Client: Which surface of the target does this binder cover? The target is the epoxyqueuosine reductase QueH from a Deltaproteobacteria bacterium: MKILLHICCAPCSTYPVELLVEKGYEVVGFFYNPNIYPGEELIKREEEARRFFELKGLPFFSDLSDVELWYRLTNKLKDRREGDIRCNVCFAMRLDRAAREARRLGIELFTTTLTVAPMKSSKKIFRIGNIIARKYGLTFLMEDFKKKDGFKKSCIISKEFNMYRQDYCGCEYSLMERGRRRGGD

The starting design is a 70-residue minibinder: QKFEDLSEEEQRIIKYLIIAFGGLAESPEEALKNVEKYKRKLYKLASDAYGFGDKISFESLKKVFKEINQ

Predicted complex (target, then binder):
């Protein structure tokens, strides 16, 4: 059974790939992250994810477009007090493109590595994934990859493969927030 | 005006916003129960942040919200 796995970064994908393969899925990787800043970082993350999938002998596709559209959607949200709506827009955009790729490839099941991250709400991601899956007549696999120490497992595996490890989540807003914490703490 | 009268890009923006608000609810049932609350916030955001909320009626926006979040 094929599954399209949306890839946010190479280290985040390591444990999810192993888990899905153990469960008997035929994993197809799809990298789409218009949020990643700067453009050099976007290329680095795509190249590292591609290398990991090649080493695993798994199919890998990517789409490096839509950076300008992402800024149009999110730049107006950076100072809003409606909770974490900016990140939900980012999730919606990325999962919508992943669903379209699954349709293009004839794959009925998709999920995302976003749930590996301890700071990201799996409930919000699952809800958004299910809305998008219904839109395209697909199934979103509600796998919470942070369970059973999934983030730690991803870190261990990524060290074994000597992966490039970033020190911020990817978007310009998270980079600016990280800079304030370092300077302000 | 109706949602269908918006440009493709405007429609795309509104759909992502609607999906993002849907992510705040724990279920389709909760989203539909709170449709007036989410619709008001969405309309305000479309108007204040993106400058095109005035092009779409509350009733048209409410209809699209329900269709996406059911």

Consultant: It covers a mostly helical face. The binder's first helix lies across a hydrophobic patch formed by target L73, I85, V89, A92, M93, I128, I131 and I132, with charged residues such as R72, D96 and R127 around it. The second helix reaches target K76 and L77. Every structure and binding change here is a computational prediction, not an observation.

Client: I'll compare each variant with the parent sequence, meaning the best design so far. In the binder, L17 grazes target V89, G22 hydrogen-bonds through its backbone to target R127, and D48 has no lasting contact. Should I expect L17I+G22E+D48E to boost binding?

Consultant: No, expect a large decline. I17 brushes target L73 and V89, and E48 stays clear. E22 keeps the backbone bond, adds a salt bridge to R127 and rests against target I131. These contacts don't explain the loss, and no single substitution can be blamed.

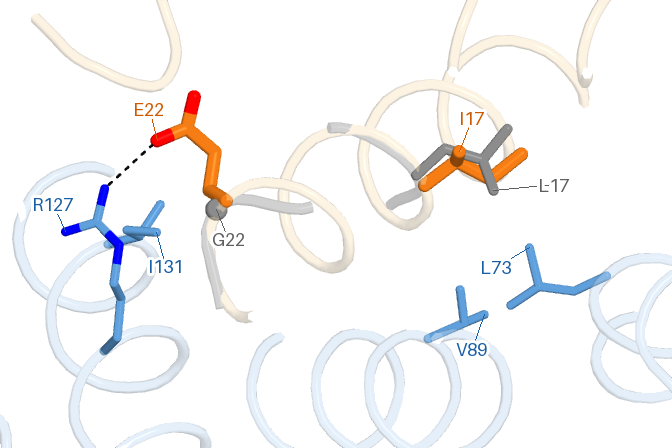
G22E and L17I near target L73, V89, R127 and I131, with old side chains gray, new ones orange and target residues blue. The close-ups each come from a single predicted structure, whose polar contacts are dashed; only those that persist from model to model count as bonds in the text.

Client: Binder G23 lightly touches target N88, K124, R127, I128 and I131. Is binding impaired by G23A?

Consultant: No, it's predicted to be preserved. The new methyl group sits against target I128, while binder I13 and S27 pick up contacts with target R72 and R127, respectively. There seems to be room for alanine but little gain from it, so the parent stays.

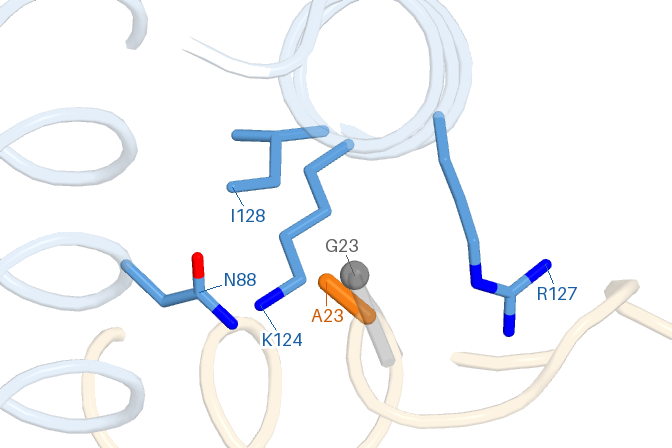
G23A with target N88, K124, R127 and I128.

Client: Binder R12 lies near the like-charged target R100. Binder Y16 rests on target L73, A92, M93 and D96 and hydrogen-bonds to D96. What's the verdict on R12I+Y16G: tighter, looser, or the same binding?

Consultant: Far looser, by prediction. The binder no longer settles into a reliable position, so its contacts can't be read. Removing a large aromatic anchor is a plausible cause, though R12I may contribute.

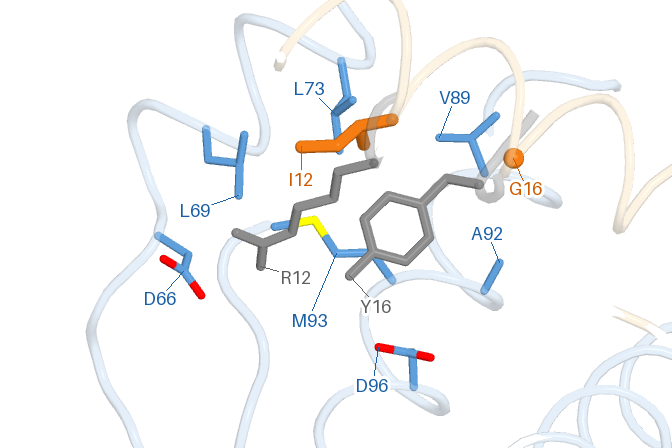
Y16G and R12I with target D66, L69, L73, V89, A92, M93 and D96.

Client: L45, in the binder's second helix, leans on target L77. Does L45G strengthen the binder's hold?

Consultant: No, modelled binding gets much weaker. G45 makes no stable contact with the target. Glycine is also a poor helix former, so the cost may lie largely in the binder's own fold.

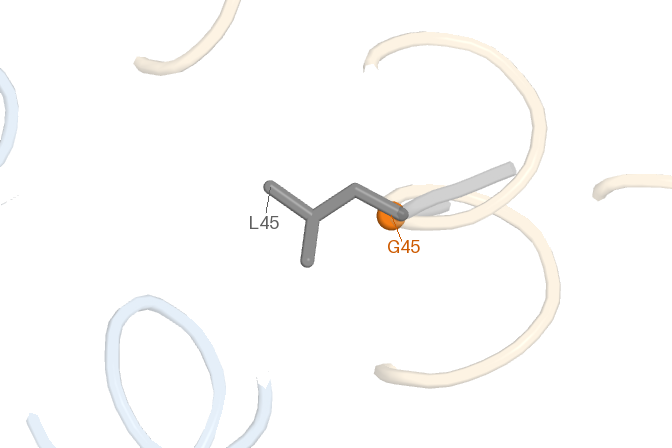
L45G, with the old binder overlaid on the new pose.

Client: A25, in a binder loop, just reaches target R127. Is the A25E variant a stronger binder?

Consultant: No, it's predicted to be weaker. E25 still only skims R127 and forms no salt bridge. The contacts give no clear reason for the decline, but an opposite charge nearby is evidently not enough.

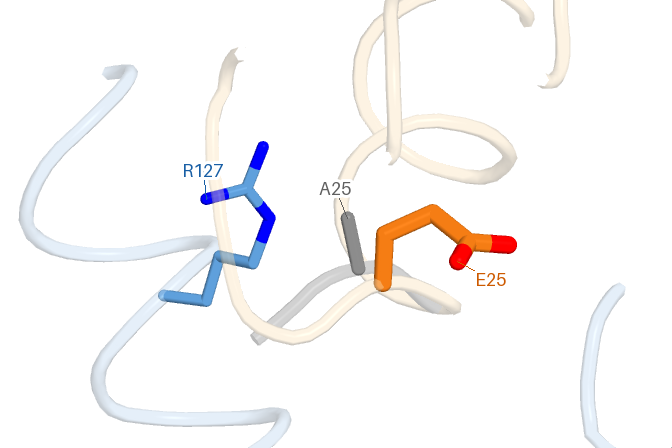
A25E beside target R127.

Client: Binder P28 sits against target R127. Binder Y50 contacts target L73 and K76 and hydrogen-bonds to the L73 backbone. How would you classify the effect of P28Y+Y50F on affinity: enhancing, neutral, or detrimental?

Consultant: Detrimental, in the prediction. Y28 hardly reaches R127. F50 lies on target R72 and L73 but has no hydroxyl for the backbone bond, and binder I13 loses L73. New contacts form elsewhere, including binder G23 with target N88, but apparently don't compensate. Either substitution could be responsible.

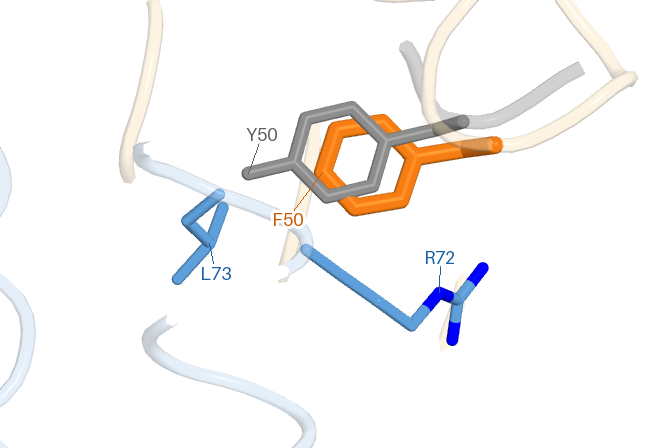
Y50F with target R72 and L73, the old binder overlaid on the new pose.

Client: Back to binder Y16, with its ring on the patch and its hydrogen bond to target D96. Should I expect Y16F to boost binding?

Consultant: No, expect a decline. F16 keeps the packing against target L73, A92, M93 and D96 but loses the hydrogen bond. Since only the hydroxyl is removed, that bond probably matters: tyrosine suits a spot where nonpolar surface meets a carboxylate.

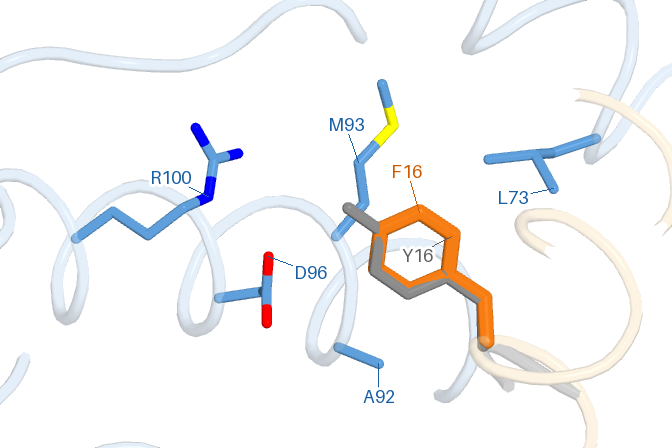
Y16F with target L73, A92, M93, D96 and R100.

Client: Binder F21 presses against target I85. Is binding impaired by F21M?

Consultant: Yes, it's predicted to be impaired. M21 only grazes I85. A broad, rigid ring probably covers that isoleucine better than a thin, flexible chain does.

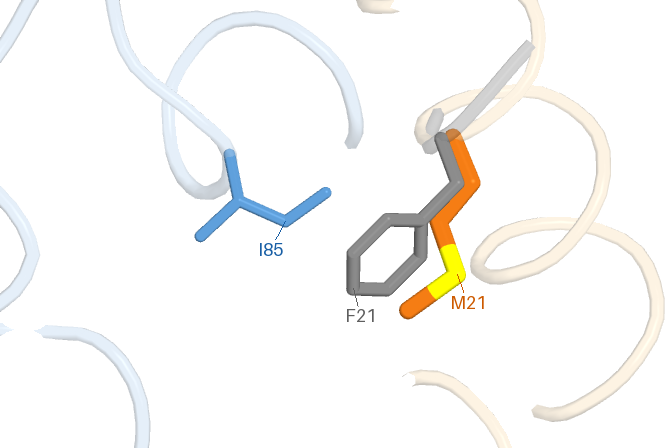
F21M beside target I85.

Client: Binder I19 nestles among target A92, I128, I131 and I132. Binder D48 has no stable contact, and Q70 makes a backbone hydrogen bond to target R134. What's your verdict on I19V+D48M+Q70N?

Consultant: Much looser, as computed. V19 meets the same residues, M48 stays clear, and N70 loses the bond and merely brushes R134. The smaller valine may underfill its pocket, but this variant can't separate that from the other changes.

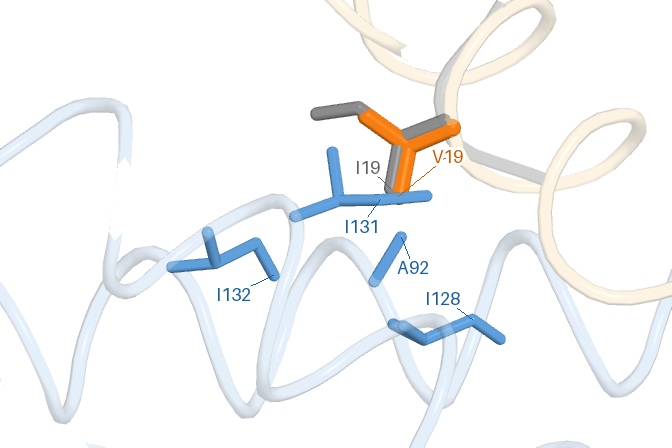
I19V among target A92, I128, I131 and I132.

Client: Binder P28 still rests on target R127 in the parent. Does P28W strengthen the hold?

Consultant: No, predicted binding gets far weaker. W28 makes no lasting target contact, and binder Y50 comes off target K76, although the backbones of binder A25 and E26 now bond to R127. Proline probably helps shape the start of the second helix, which a bulky ring would not do.

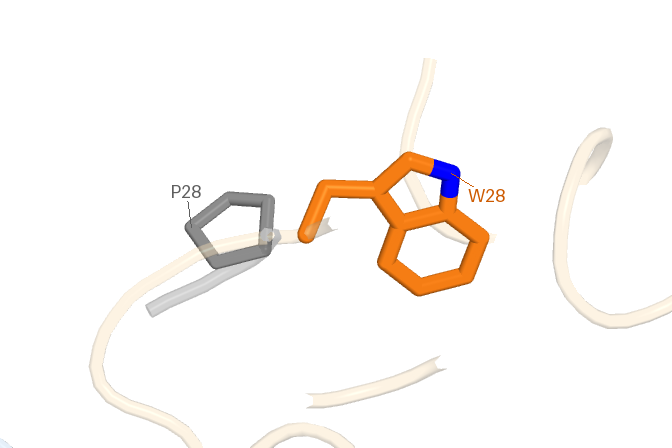
P28W, with the old binder overlaid on the new pose.

Client: Binder G23 skims target N88, K124, R127, I128 and I131, N34 has no stable contact, and A49 grazes target K76. Is G23M+N34I+A49E a stronger binder?

Consultant: Yes, it's predicted to be stronger, and it becomes the parent sequence. M23 fits against N88, K124, R127 and I128, E49 lies along K76, and I34 stays clear. Binder K15 also gains contact with target K135, and the A25 backbone bonds to R127. Methionine plausibly fills space that glycine and alanine leave open, but the credit belongs to the set.

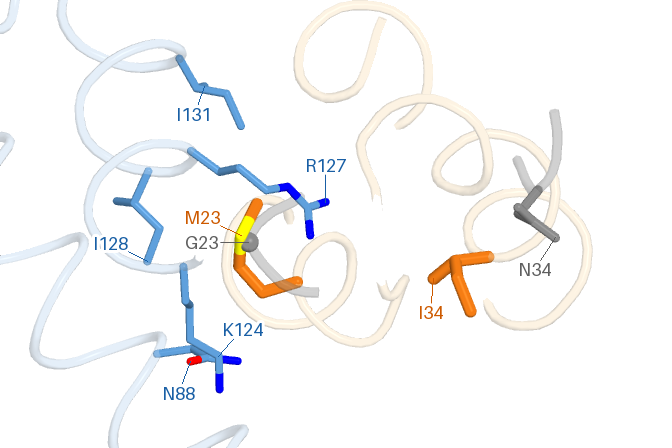
G23M and N34I, shown with target N88, K124, R127, I128 and I131.

Client: In this parent, binder R12 lies against target R100 despite their like charges, L24 contacts target I85, and F52 has no stable contact. How would you classify R12K+L24V+F52Y?

Consultant: Strongly detrimental to predicted affinity. K12 keeps the like charge near R100 without the packing, V24 loses I85, and Y52 stays clear. Binder E9 gains target L69, but K15 and P28 come off target K135 and R127. Less coverage of I85 may be part of the cost, as it seems to be with F21M.

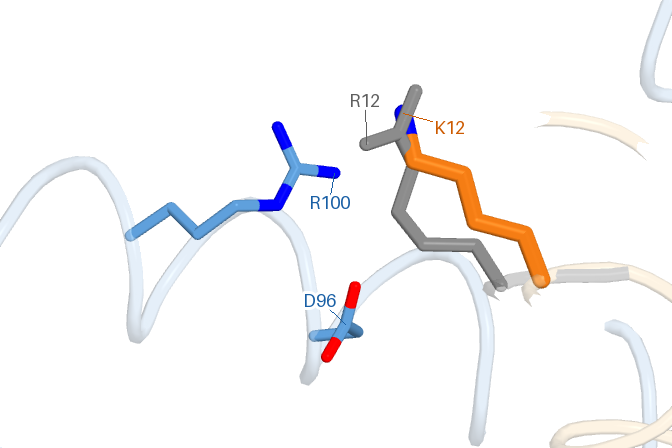
R12K with target D96 and R100.

Client: Neither E10 nor Y38 of the binder has a lasting target contact. Should I expect E10D+Y38L to boost binding?

Consultant: No, expect a decline. D10 forms a salt bridge with target R72, L38 stays clear, and binder R12 gains bonds to target Y32 and D66. However, binder A20 loses its backbone bond to target N88, and L24 leaves target I85. Gains at one end of the helix may be outweighed by losses at the other.

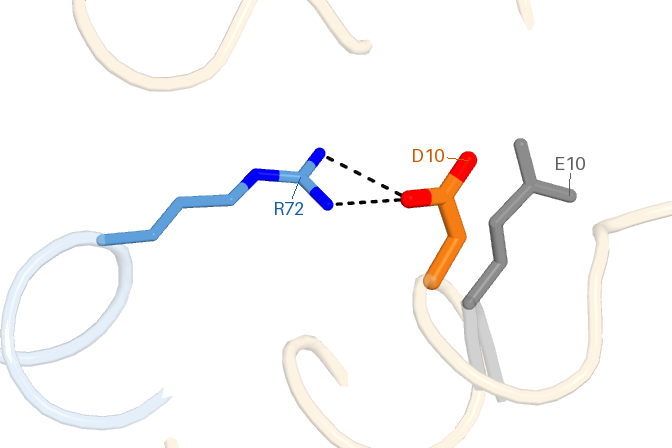
E10D beside target R72.

Client: Binder M23 contacts target N88, K124, R127 and I128, P28 rests on R127, and V35 has no stable contact. Is binding impaired by M23A+P28V+V35L?

Consultant: Yes, the model has it impaired. A23 retains only I128, V28 scarcely reaches R127, and L35 stays clear. That fits a benefit from methionine and proline, without showing which matters more.

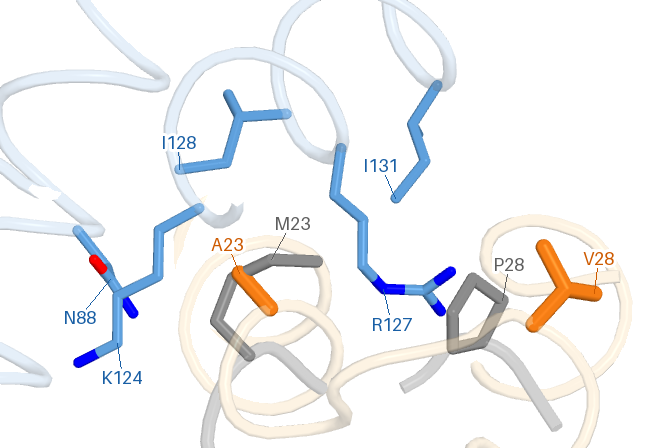
M23A and P28V with target N88, K124, R127, I128 and I131.

Client: Binder Y38 and K39 both lack stable target contacts. Tighter, looser, or the same for Y38L+K39A?

Consultant: Tighter, by prediction, so this is the new parent. Neither new side chain engages the target. Binder E9 gains contact with target L69 and R12 forms a salt bridge with target D66, while A20 loses its bond to target N88. The effect is presumably indirect, perhaps through how the binder's helices sit together.

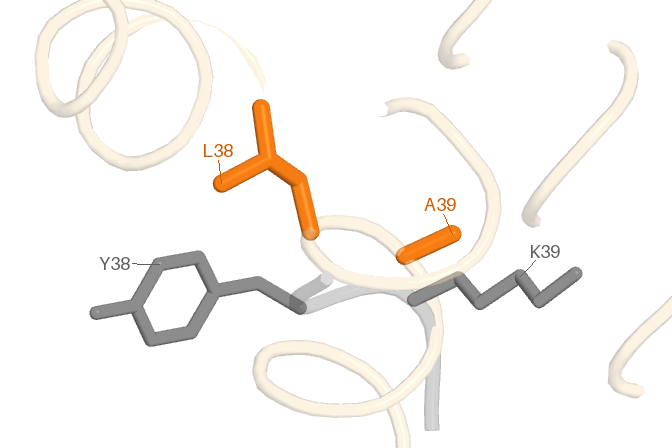
Y38L and K39A in the binder.

Client: Binder E9 now contacts target L69 and forms a salt bridge with R72. Binder L45 brushes target K76 and L77, and E67 brushes target R134. Does E9L+L45I+E67T strengthen the hold?

Consultant: No, predicted binding stays roughly where it was, and the parent is kept. L9 retains L69 without the salt bridge, while I45 and T67 make no lasting contact. The lost contacts may be dispensable, or the effects may cancel. Tolerance of isoleucine here hints that glycine's cost at position 45 is structural.

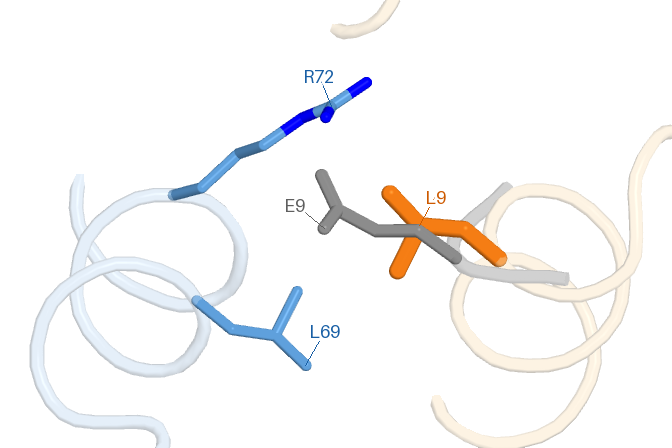
E9L with target L69 and R72.

Client: Binder E10 still has no stable contact. Is E10D alone on this parent a stronger binder?

Consultant: Yes, it's predicted to be stronger, and it is carried forward. D10 forms a salt bridge with target R72, the likely source of the gain, although binder I13 loses target L73. This sequence differs from the earlier E10D+Y38L variant only by K39A, so the same salt bridge can accompany a loss or a gain, depending on the rest of the binder.

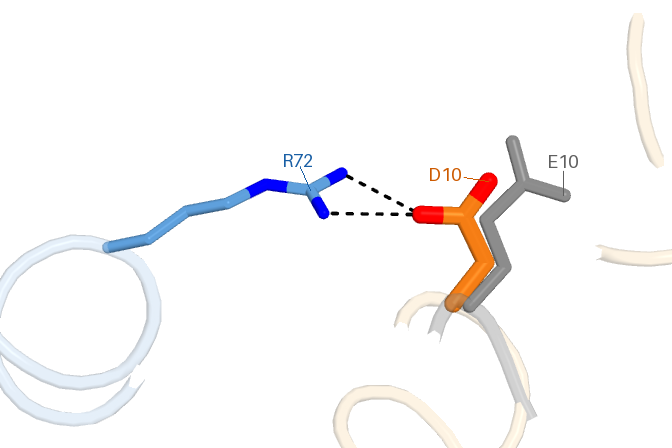
E10D with target R72.

Client: Binder M23 remains against target N88, K124, R127 and I128. How would you classify M23W?

Consultant: Strongly detrimental, as modelled. W23 keeps K124, R127 and I128 and adds a backbone bond to R127, but loses N88. Binder E26 gains a salt bridge to R127, yet Y16 loses its hydrogen bond to target D96, and K15 loses both D96 and K135. The rigid indole is probably too bulky and shifts the helix.

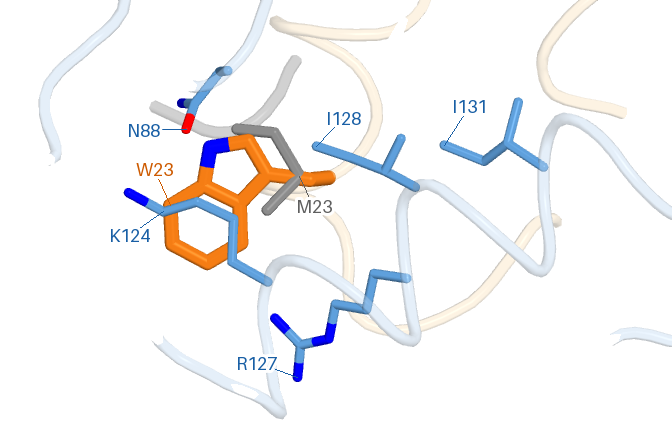
M23W with target N88, K124, R127, I128 and I131.

Client: Which design is best overall?

Consultant: The one carrying E10D+G23M+N34I+Y38L+K39A+A49E, predicted to bind far better than the start, with a confidently modelled interface: QKFEDLSEEDQRIIKYLIIAFGMLAESPEEALKIVEKLARKLYKLASDEYGFGDKISFESLKKVFKEINQ

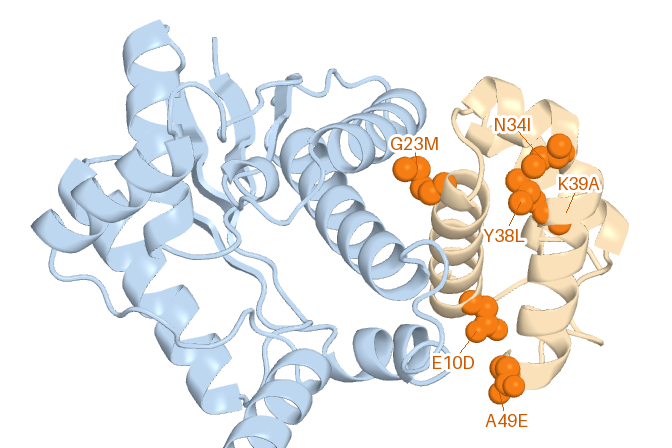
The final complex, with the target pale blue, the binder pale orange and side chains that differ from the start as orange spheres.

Client: So what does this target want from a binder?

Consultant: The predictions favor a first helix that covers the hydrophobic patch snugly. The clearest preferences are tyrosine at binder position 16, bonding to target D96, and phenylalanine at 21 against target I85. Flexible methionine suits position 23, beside target N88 and I128. Keeping binder I19, L24 and Y50 looks prudent, though each is changed only alongside other residues.

At the edges, they favor aspartate at binder position 10 facing target R72, in the context of L38 and A39, plus proline at 28 against target R127 and a sizeable aliphatic residue at 45. They disfavor tryptophan at 23 or 28, glycine at 45, and glutamate at 25. Target R127 is engaged largely through the binder's backbone, and no variant that adds a glutamate beside it improves predicted binding.